User: What is the target?

Expert: It is a bacterial transposase of the IS5/IS1182 family, possibly just one domain of it. The binding site is largely helical, with hydrophobic side chains flanked by charged ones.

User: The target sequence is: MKAFKRYRDYGFFDQDIRLTKLSKLGDPLEKLNQGVDFELFRKVLENGFEKVAKGKGGRRPFDYVMMFKILILQRYYNLSDDQIEYQIKDRMSFMRFLNLTISDDIPDSKTVWNFREQMVNLELVDLVFDLFFKRIRTFRTCCK

The starting design, a 69-residue minibinder, is: MSLEEEVEEVVERVIEVAREVFEEFGDEQLTIGLVLLRFFLEFMYFYGSPEKFRENLRASREILEEVRQ

Backbone model:
Amino acid sequence: MKAFKRYRDYGFFDQDIRLTKLSKLGDPLEKLNQGVDFELFRKVLENGFEKVAKGKGGRRPFDYVMMFKILILQRYYNLSDDQIEYQIKDRMSFMRFLNLTISDDIPDSKTVWNFREQMVNLELVDLVFDLFFKRIRTFRTCCK
Amino acid sequence: MSLEEEVEEVVERVIEVAREVFEEFGDEQLTIGLVLLRFFLEFMYFYGSPEKFRENLRASREILEEVRQ
């Protein structure tokens, strides 16, 4: 497994704790949802995955935007595929971020892994990033 | 300079600019966008194509310069 030297190489991920100063603004996951409309990514994800899903038969996929947000949670909290499965079941803030209720199915670690591998194989990572770049440029400050 | 060193440099810069935007301008939305840019850069380094990632690093530097204007 290629961990991006997960925790040791970038003290910046320890800076997730330092983002607590932003938490005076409320729940940081809620702020992410409000600041970055993740539905922006839906069409790119759906179009990409529909190319492979169309030939595969009767599986019902999890919502693609929700699955992408799981990958964001993994990076934000530095969690393995097994850990994120457990944490979603255990934390109301994650369920709220993912728009899940207690009765909804939670993807298992294999499902998360497969989603990530398919995003890479379908070359969707760069497309999602391009959409994010366009969005962030609309956030311009009034810098003089 | 290695690709890993390049991404580390840009990520440090993103955090500096995010703090500046938050502390000097109080722009919540841009601050949160820059925080997410940091996570996207890691995602791209790990899972994106190397050629496109270099282009994305260049674009990230450009965004950081634009934000400071």
């Amino acid at each position: 497994m290629k961990a991006f030297k997960r925790y040791r190489d970038y003290g910046f991920f320890d800076q997730d704790i330092r983002l607590t100063k932003l938490s005076k603004l409320g729940d940081p996951l809620e702020k992410l949802n409000q600041g970055v409309d993740f539905e922006l990514f839906r069409k790119v994800l759906e179009n990409g995955f529909e190319k492979v899903a169309k030939g595969k038969g009767g599986r019902r996929p999890f919502d693609y935007v929700m699955m992408f947000k799981i990958l964001i949670l993994q990076r934000y909290y530095n969690l393995s595929d097994d850990q994120i499965e457990y944490q979603i079941k255990d934390r109301m803030s994650f369920m709220r971020f993912l728009n899940l209720t207690i009765s909804d199915d939670i993807p298992d670690s294999k499902t998360v892994w497969n989603f990530r591998e398919q995003m890479v194989n379908l070359e969707l990572v760069d497309l999602v990033f391009d959409l994010f770049f366009k969005r962030i440029r609309t956030f311009r400050t009034c810098c003089k | 300079m290695s690709l890993e060193e390049e991404v580390e440099e840009v990520v440090e810069r993103v955090i500096e600019v995010a703090r500046e935007v938050f502390e000097e301008f109080g722009d919540e939305q841009l601050t949160i966008g820059l925080v997410l840019l940091r996570f996207f850069l890691e995602f791209m380094y790990f899972y994106g194509s190397p050629e496109k990632f270099r282009e994305n690093l260049r674009a990230s530097r450009e965004i950081l310069e634009e934000v400071r204007q």

How are mutants judged?

Expert: Each is compared with the reference, the best design so far. All structures and binding outcomes here are computed predictions rather than measurements.

User: The first mutant has V to S at position 21 and N to F at position 56. Binder V21 has no steady contact, and N56 rests on target F129. Would it be a stronger or a weaker candidate?

Expert: Weaker, the prediction suggests. S21 also lacks a steady contact, while F56 touches target F129 and D130. Serine may destabilise the binder's first helix, or the ring may sit poorly beside an aspartate, but the two effects cannot be separated.

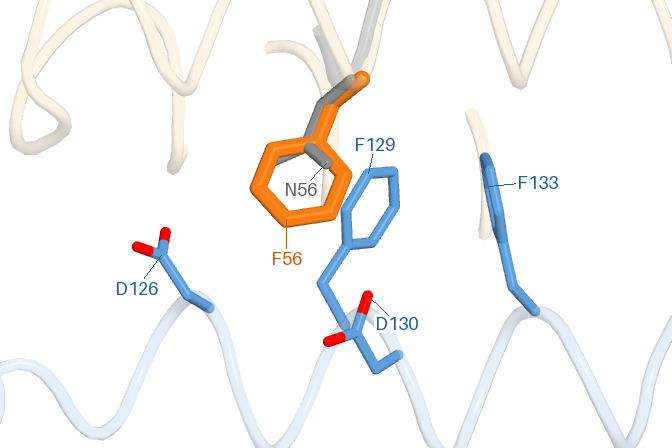
N to F at position 56 near target F129 and D130, with the old side chain gray, the new one orange and target residues blue. Throughout, dashed lines are the polar contacts of just the one model drawn; the text goes by what most predictions agree on, which may be fewer bonds.

User: Can M for F be regarded as beneficial? The mutation is F to M at position 43, where the ring in the second helix meets target L71 and V125.

Expert: No, it is predicted to be detrimental. M43 keeps only V125, and binder Y45 loses target F4, although binder R38 gains a salt bridge to target D14. Flexible methionine probably fills this hydrophobic space less well than a ring.

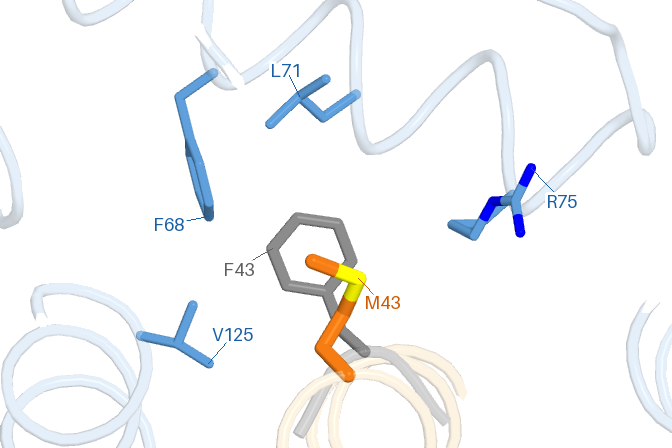
F to M at position 43, with target F68, L71, R75 and V125.

User: Predict the outcome of E to D at position 12, a first-helix residue with no steady target contact.

Expert: Complex formation is predicted to be essentially unaffected. D12 hydrogen-bonds to target Y7, but a peripheral bond may gain little over bonding to water.

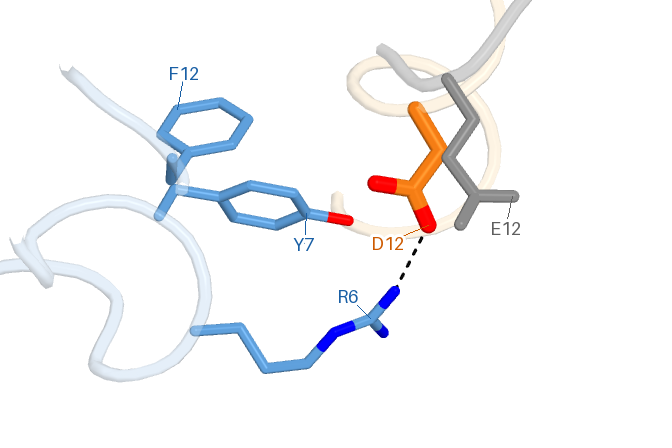
E to D at position 12, with target R6, Y7 and F12.

User: Characterise the effect of F to A at position 25. This first-helix ring has no lasting contact with the target.

Expert: Neutral: modelled binding barely changes. A25 has no steady contact either. Binder V35 and V67 pick up target F13 and R140, respectively, without evident benefit.

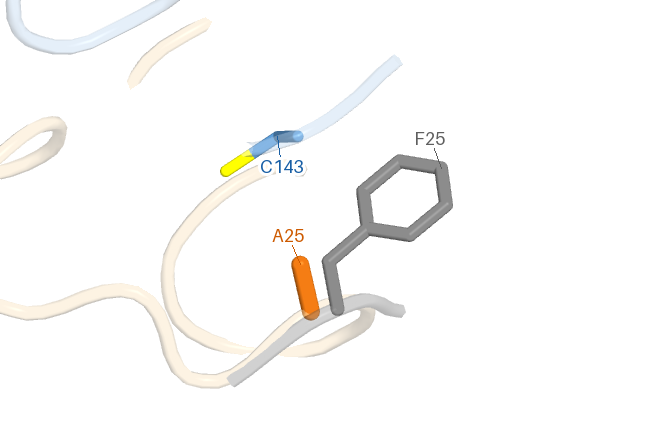
F to A at position 25, with target C143.

User: Would F to I at position 25, replacing the same ring, make a stronger or a weaker candidate?

Expert: Neither; it is predicted to be about equivalent. I25 also stays off the target, while binder Y47 gains target V125 and binder S49 a backbone hydrogen bond to target D126. Side-chain size seems unimportant here.

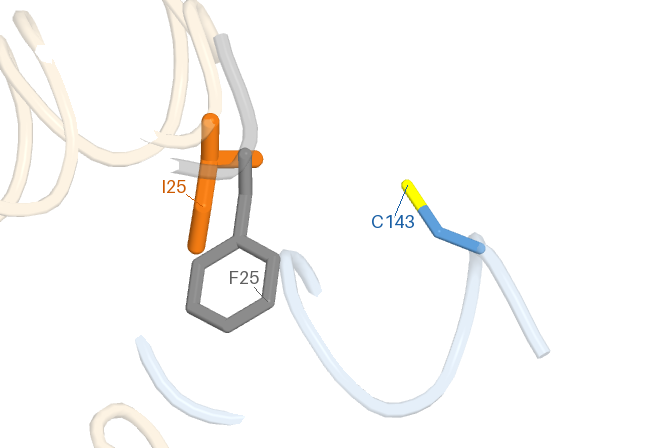
I to replace F at position 25, shown with target C143.

User: Is I to L at position 32 beneficial? This second-helix isoleucine lies against target K31 and L32.

Expert: No, it is predicted to be inconsequential. The leucine keeps K31 but loses the target's L32, and binder V35 gains target F13. Either aliphatic shape apparently serves.

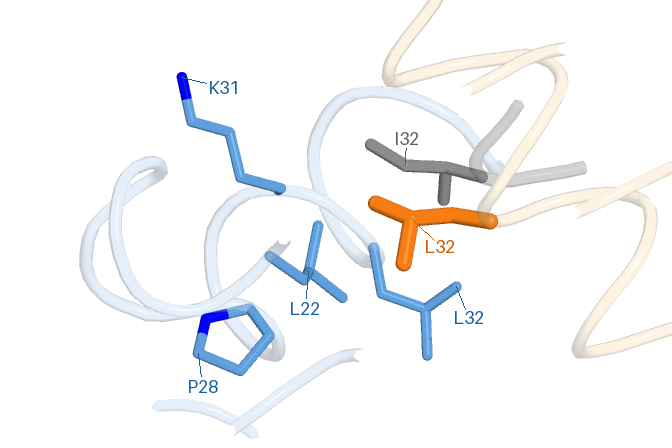
I to L at position 32, with target L22, P28, K31 and L32.

User: Predict the outcome of Y to D at position 47. The tyrosine, late in the second helix, leans on target R116 and V120.

Expert: Complex formation is predicted to be strongly disfavoured, and no reliable binding arrangement emerges. There are thus no new contacts to interpret, but a short, charged side chain probably cannot replace a broad ring against valine and arginine's carbon chain.

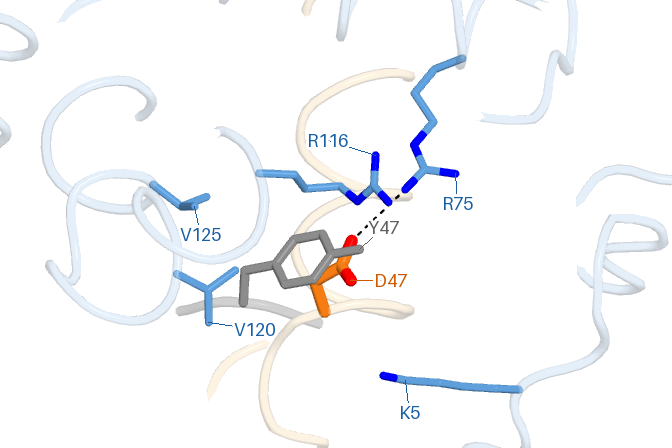
Y to D at position 47, with target R116, V120 and V125.

User: Characterise F to E at position 46, where the ring touches target F4.

Expert: Favourable: predicted binding improves, and this mutant becomes the reference. E46 touches target M1 and forms a salt bridge with target R75. Binder D27 and Y47 gain hydrogen bonds to target T141 and R116, respectively, and binder E66 pairs with target R140. Matching R75's charge plausibly offers more than the old ring contact.

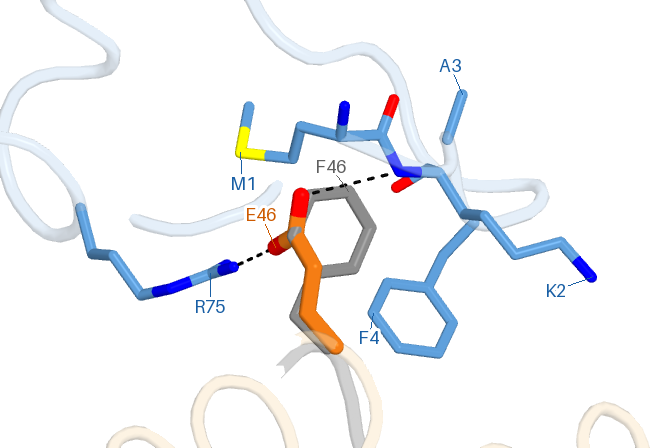
F to E at position 46, with target M1, F4 and R75.

User: Would F to E at position 39 make a stronger or a weaker candidate? This second-helix ring contacts target F68, I72 and R75.

Expert: Weaker, by prediction. E39 touches only R75, without a salt bridge. Despite some gains elsewhere, the binder loses its new links to target T141 and R140, and binder L36 loses target L32. Unlike position 46, this spot faces a hydrophobic pocket, where a carboxylate is probably costly.

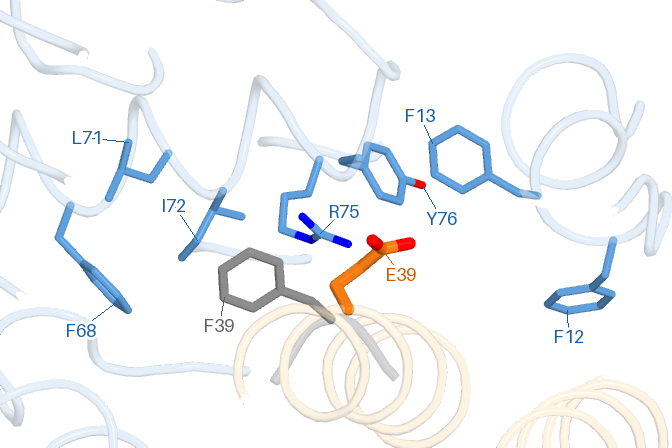
F to E at position 39, with target F68, I72, R75 and Y76.

User: Can Q to Y at position 29 be considered beneficial? The glutamine, early in the second helix, rests on target F139.

Expert: No, the model finds it detrimental. Y29 still meets F139, but the binder shifts, its D27 losing target T141 and its E42 losing target F4. The bulkier ring may fit only by displacing the binder.

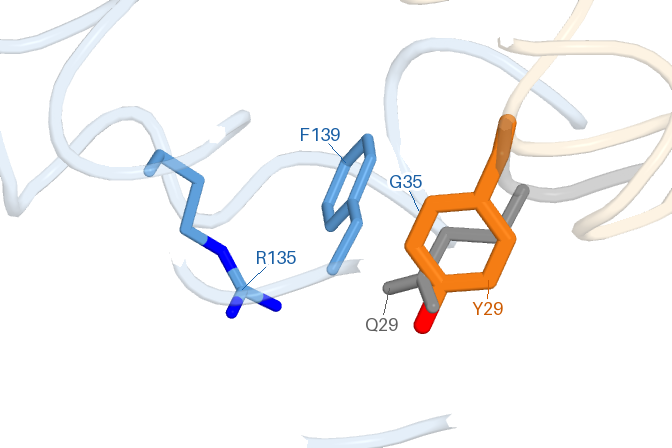
Q to Y at position 29, with target G35, R135 and F139.

User: Predict the outcome of E to L at position 4, a first-helix residue that only grazes target A3.

Expert: Complex formation is expected to stay about the same. Binder L4 reaches target F4, and binder T31 and F39 gain target L22 and Y76, respectively. Extra contact at this fringe seems to count for little.

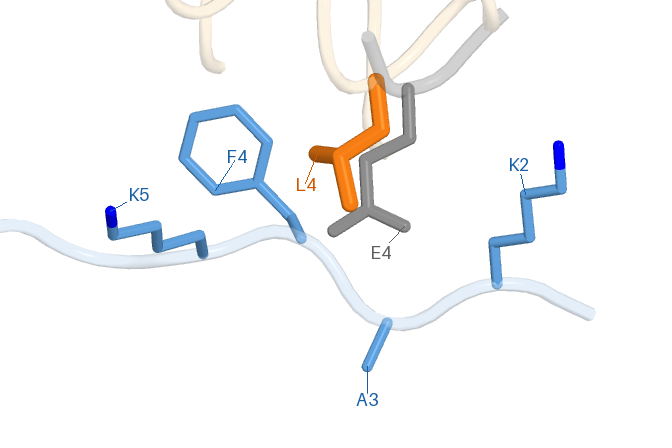
E to L at position 4, with target K2, A3, F4 and K5.

User: Characterise E to D at position 4, shortening that same glutamate near target A3.

Expert: Neutral: predicted binding is much the same. D4 has no steady contact; binder E42 gains target R75, while binder D27 loses target T141. The position appears to tolerate both acidic and hydrophobic residues.

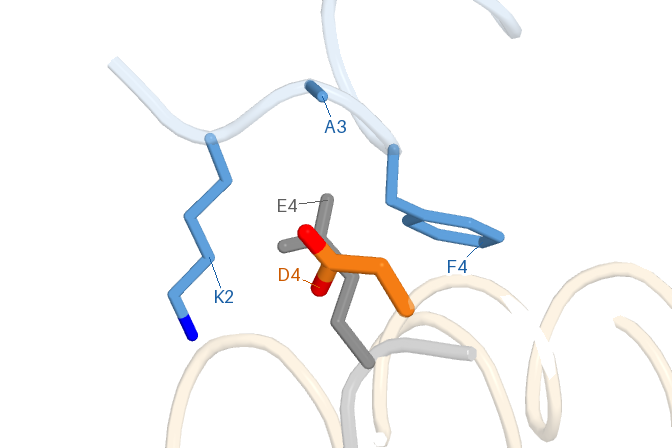
E to D at position 4, with target K2, A3 and F4.

User: Would S to Q at position 49 with I to E at position 63 be stronger or weaker? Binder S49, in a loop, brushes target D126, and I63, in the third helix, sits on target F133 and R137.

Expert: Far weaker in the prediction, with no dependable placement on the target. Glutamate may suit F133 poorly, or glutamine may crowd the loop; neither mutation can be singled out.

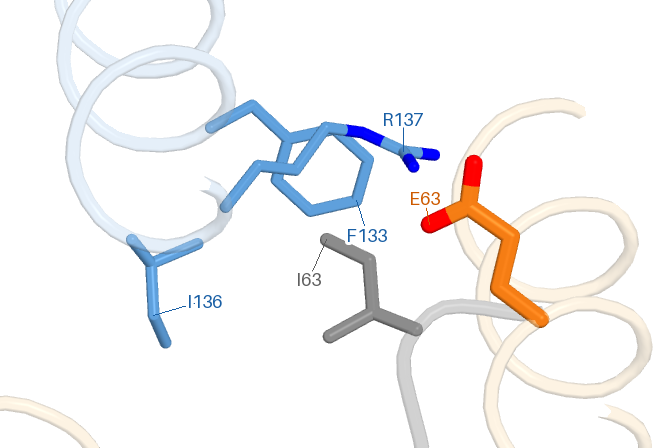
I to E at position 63, overlaid on the reference's pose, with target F133, I136 and R137.

User: Is I to G at position 63 beneficial, removing the side chain that meets target F133 and R137?

Expert: No, it is predicted to be highly detrimental. G63 holds no steady contact and the binder moves. Its F22 trades target L25 for I136, and its Q29 loses target F139, among other rearrangements. Glycine probably both removes a hydrophobic anchor and loosens the helix.

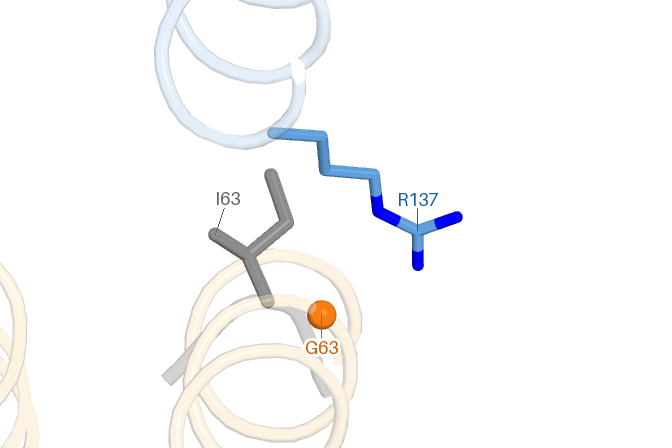
I to G at position 63, with the old binder overlaid on the new pose beside target R137.

User: Predict the outcome of E to W at position 42, a second-helix residue touching target F4.

Expert: Complex formation is predicted to be favoured, making this the new reference. W42 lies against target Y7. Binder I15 and R19 gain target L19, and R19 also reaches target T20, though binder Y45 loses target F4. The broad indole may offer better packing and help the first helix settle against the target.

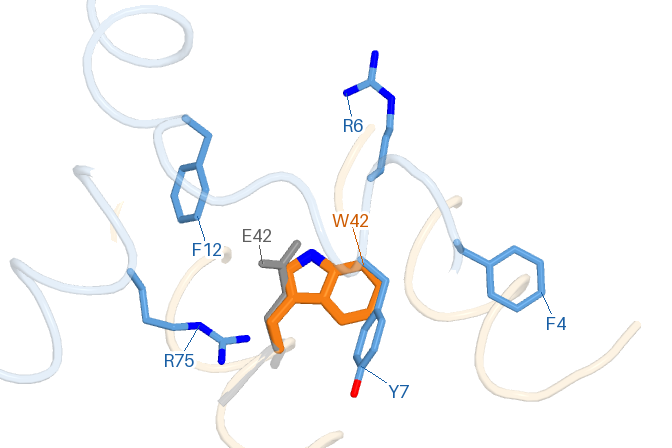
E to W at position 42, with target F4, Y7, F12 and R75.

User: Characterise F to Q at position 22 together with I to F at position 63. Binder F22 contacts target K21, L22 and L25, and I63 contacts target F133 and R137.

Expert: Favourable: modelled binding improves, and both mutations are kept. Q22 only skims target T20, L22 and L25, while F63 adds target I136 to its existing partners. Binder R19 and V35 lose target T20, and binder R38 no longer sits near the like-charged target R6. Fuller packing at position 63 would fit the glycine result, but neither mutation is tested alone.

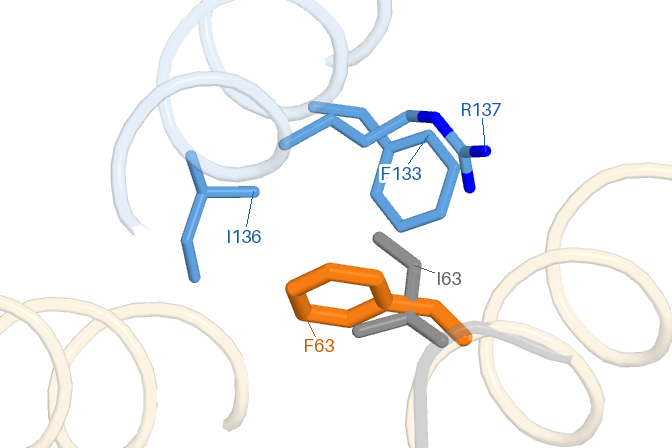
I to F at position 63, with target F133, I136 and R137.

User: Which design is best overall?

Expert: That last mutant, predicted to bind far better than the start. It carries F to E at position 46, E to W at position 42, F to Q at position 22 and I to F at position 63.

Its sequence is: MSLEEEVEEVVERVIEVAREVQEEFGDEQLTIGLVLLRFFLWFMYEYGSPEKFRENLRASREFLEEVRQ

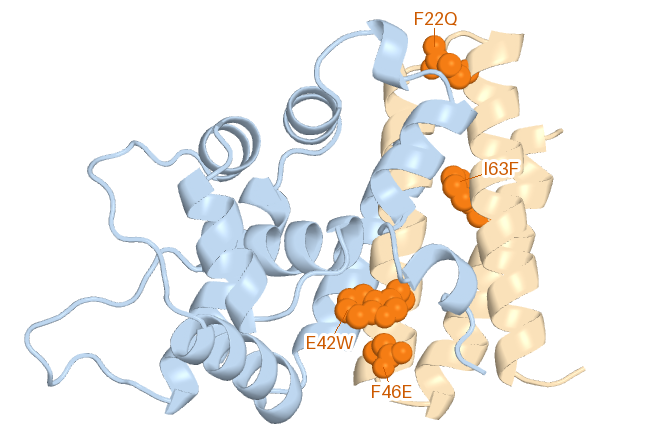
The final complex, with the target pale blue, the binder pale orange and side chains differing from the start as orange spheres.

User: What does this target want from a binder?

Expert: The predictions favour a hydrophobic second helix. Binder F39 and F43 sit around target F68 and L71, and Y47 covers target R116 and V120; all three do better than the replacements tried. Binder L36, L37 and F40 complete that face against target F132 and its neighbours, though they are untested. Position 63 favours a substantial hydrophobic side chain against target F133 and I136.

Near target R75, the predictions favour glutamate at position 46 and tryptophan at position 42, which rests on that arginine in the final model. Positions 4, 12, 25 and 32 tolerate the changes tried. The changes to avoid are acids at 39 or 47, methionine at 43, tyrosine at 29 and glycine at 63.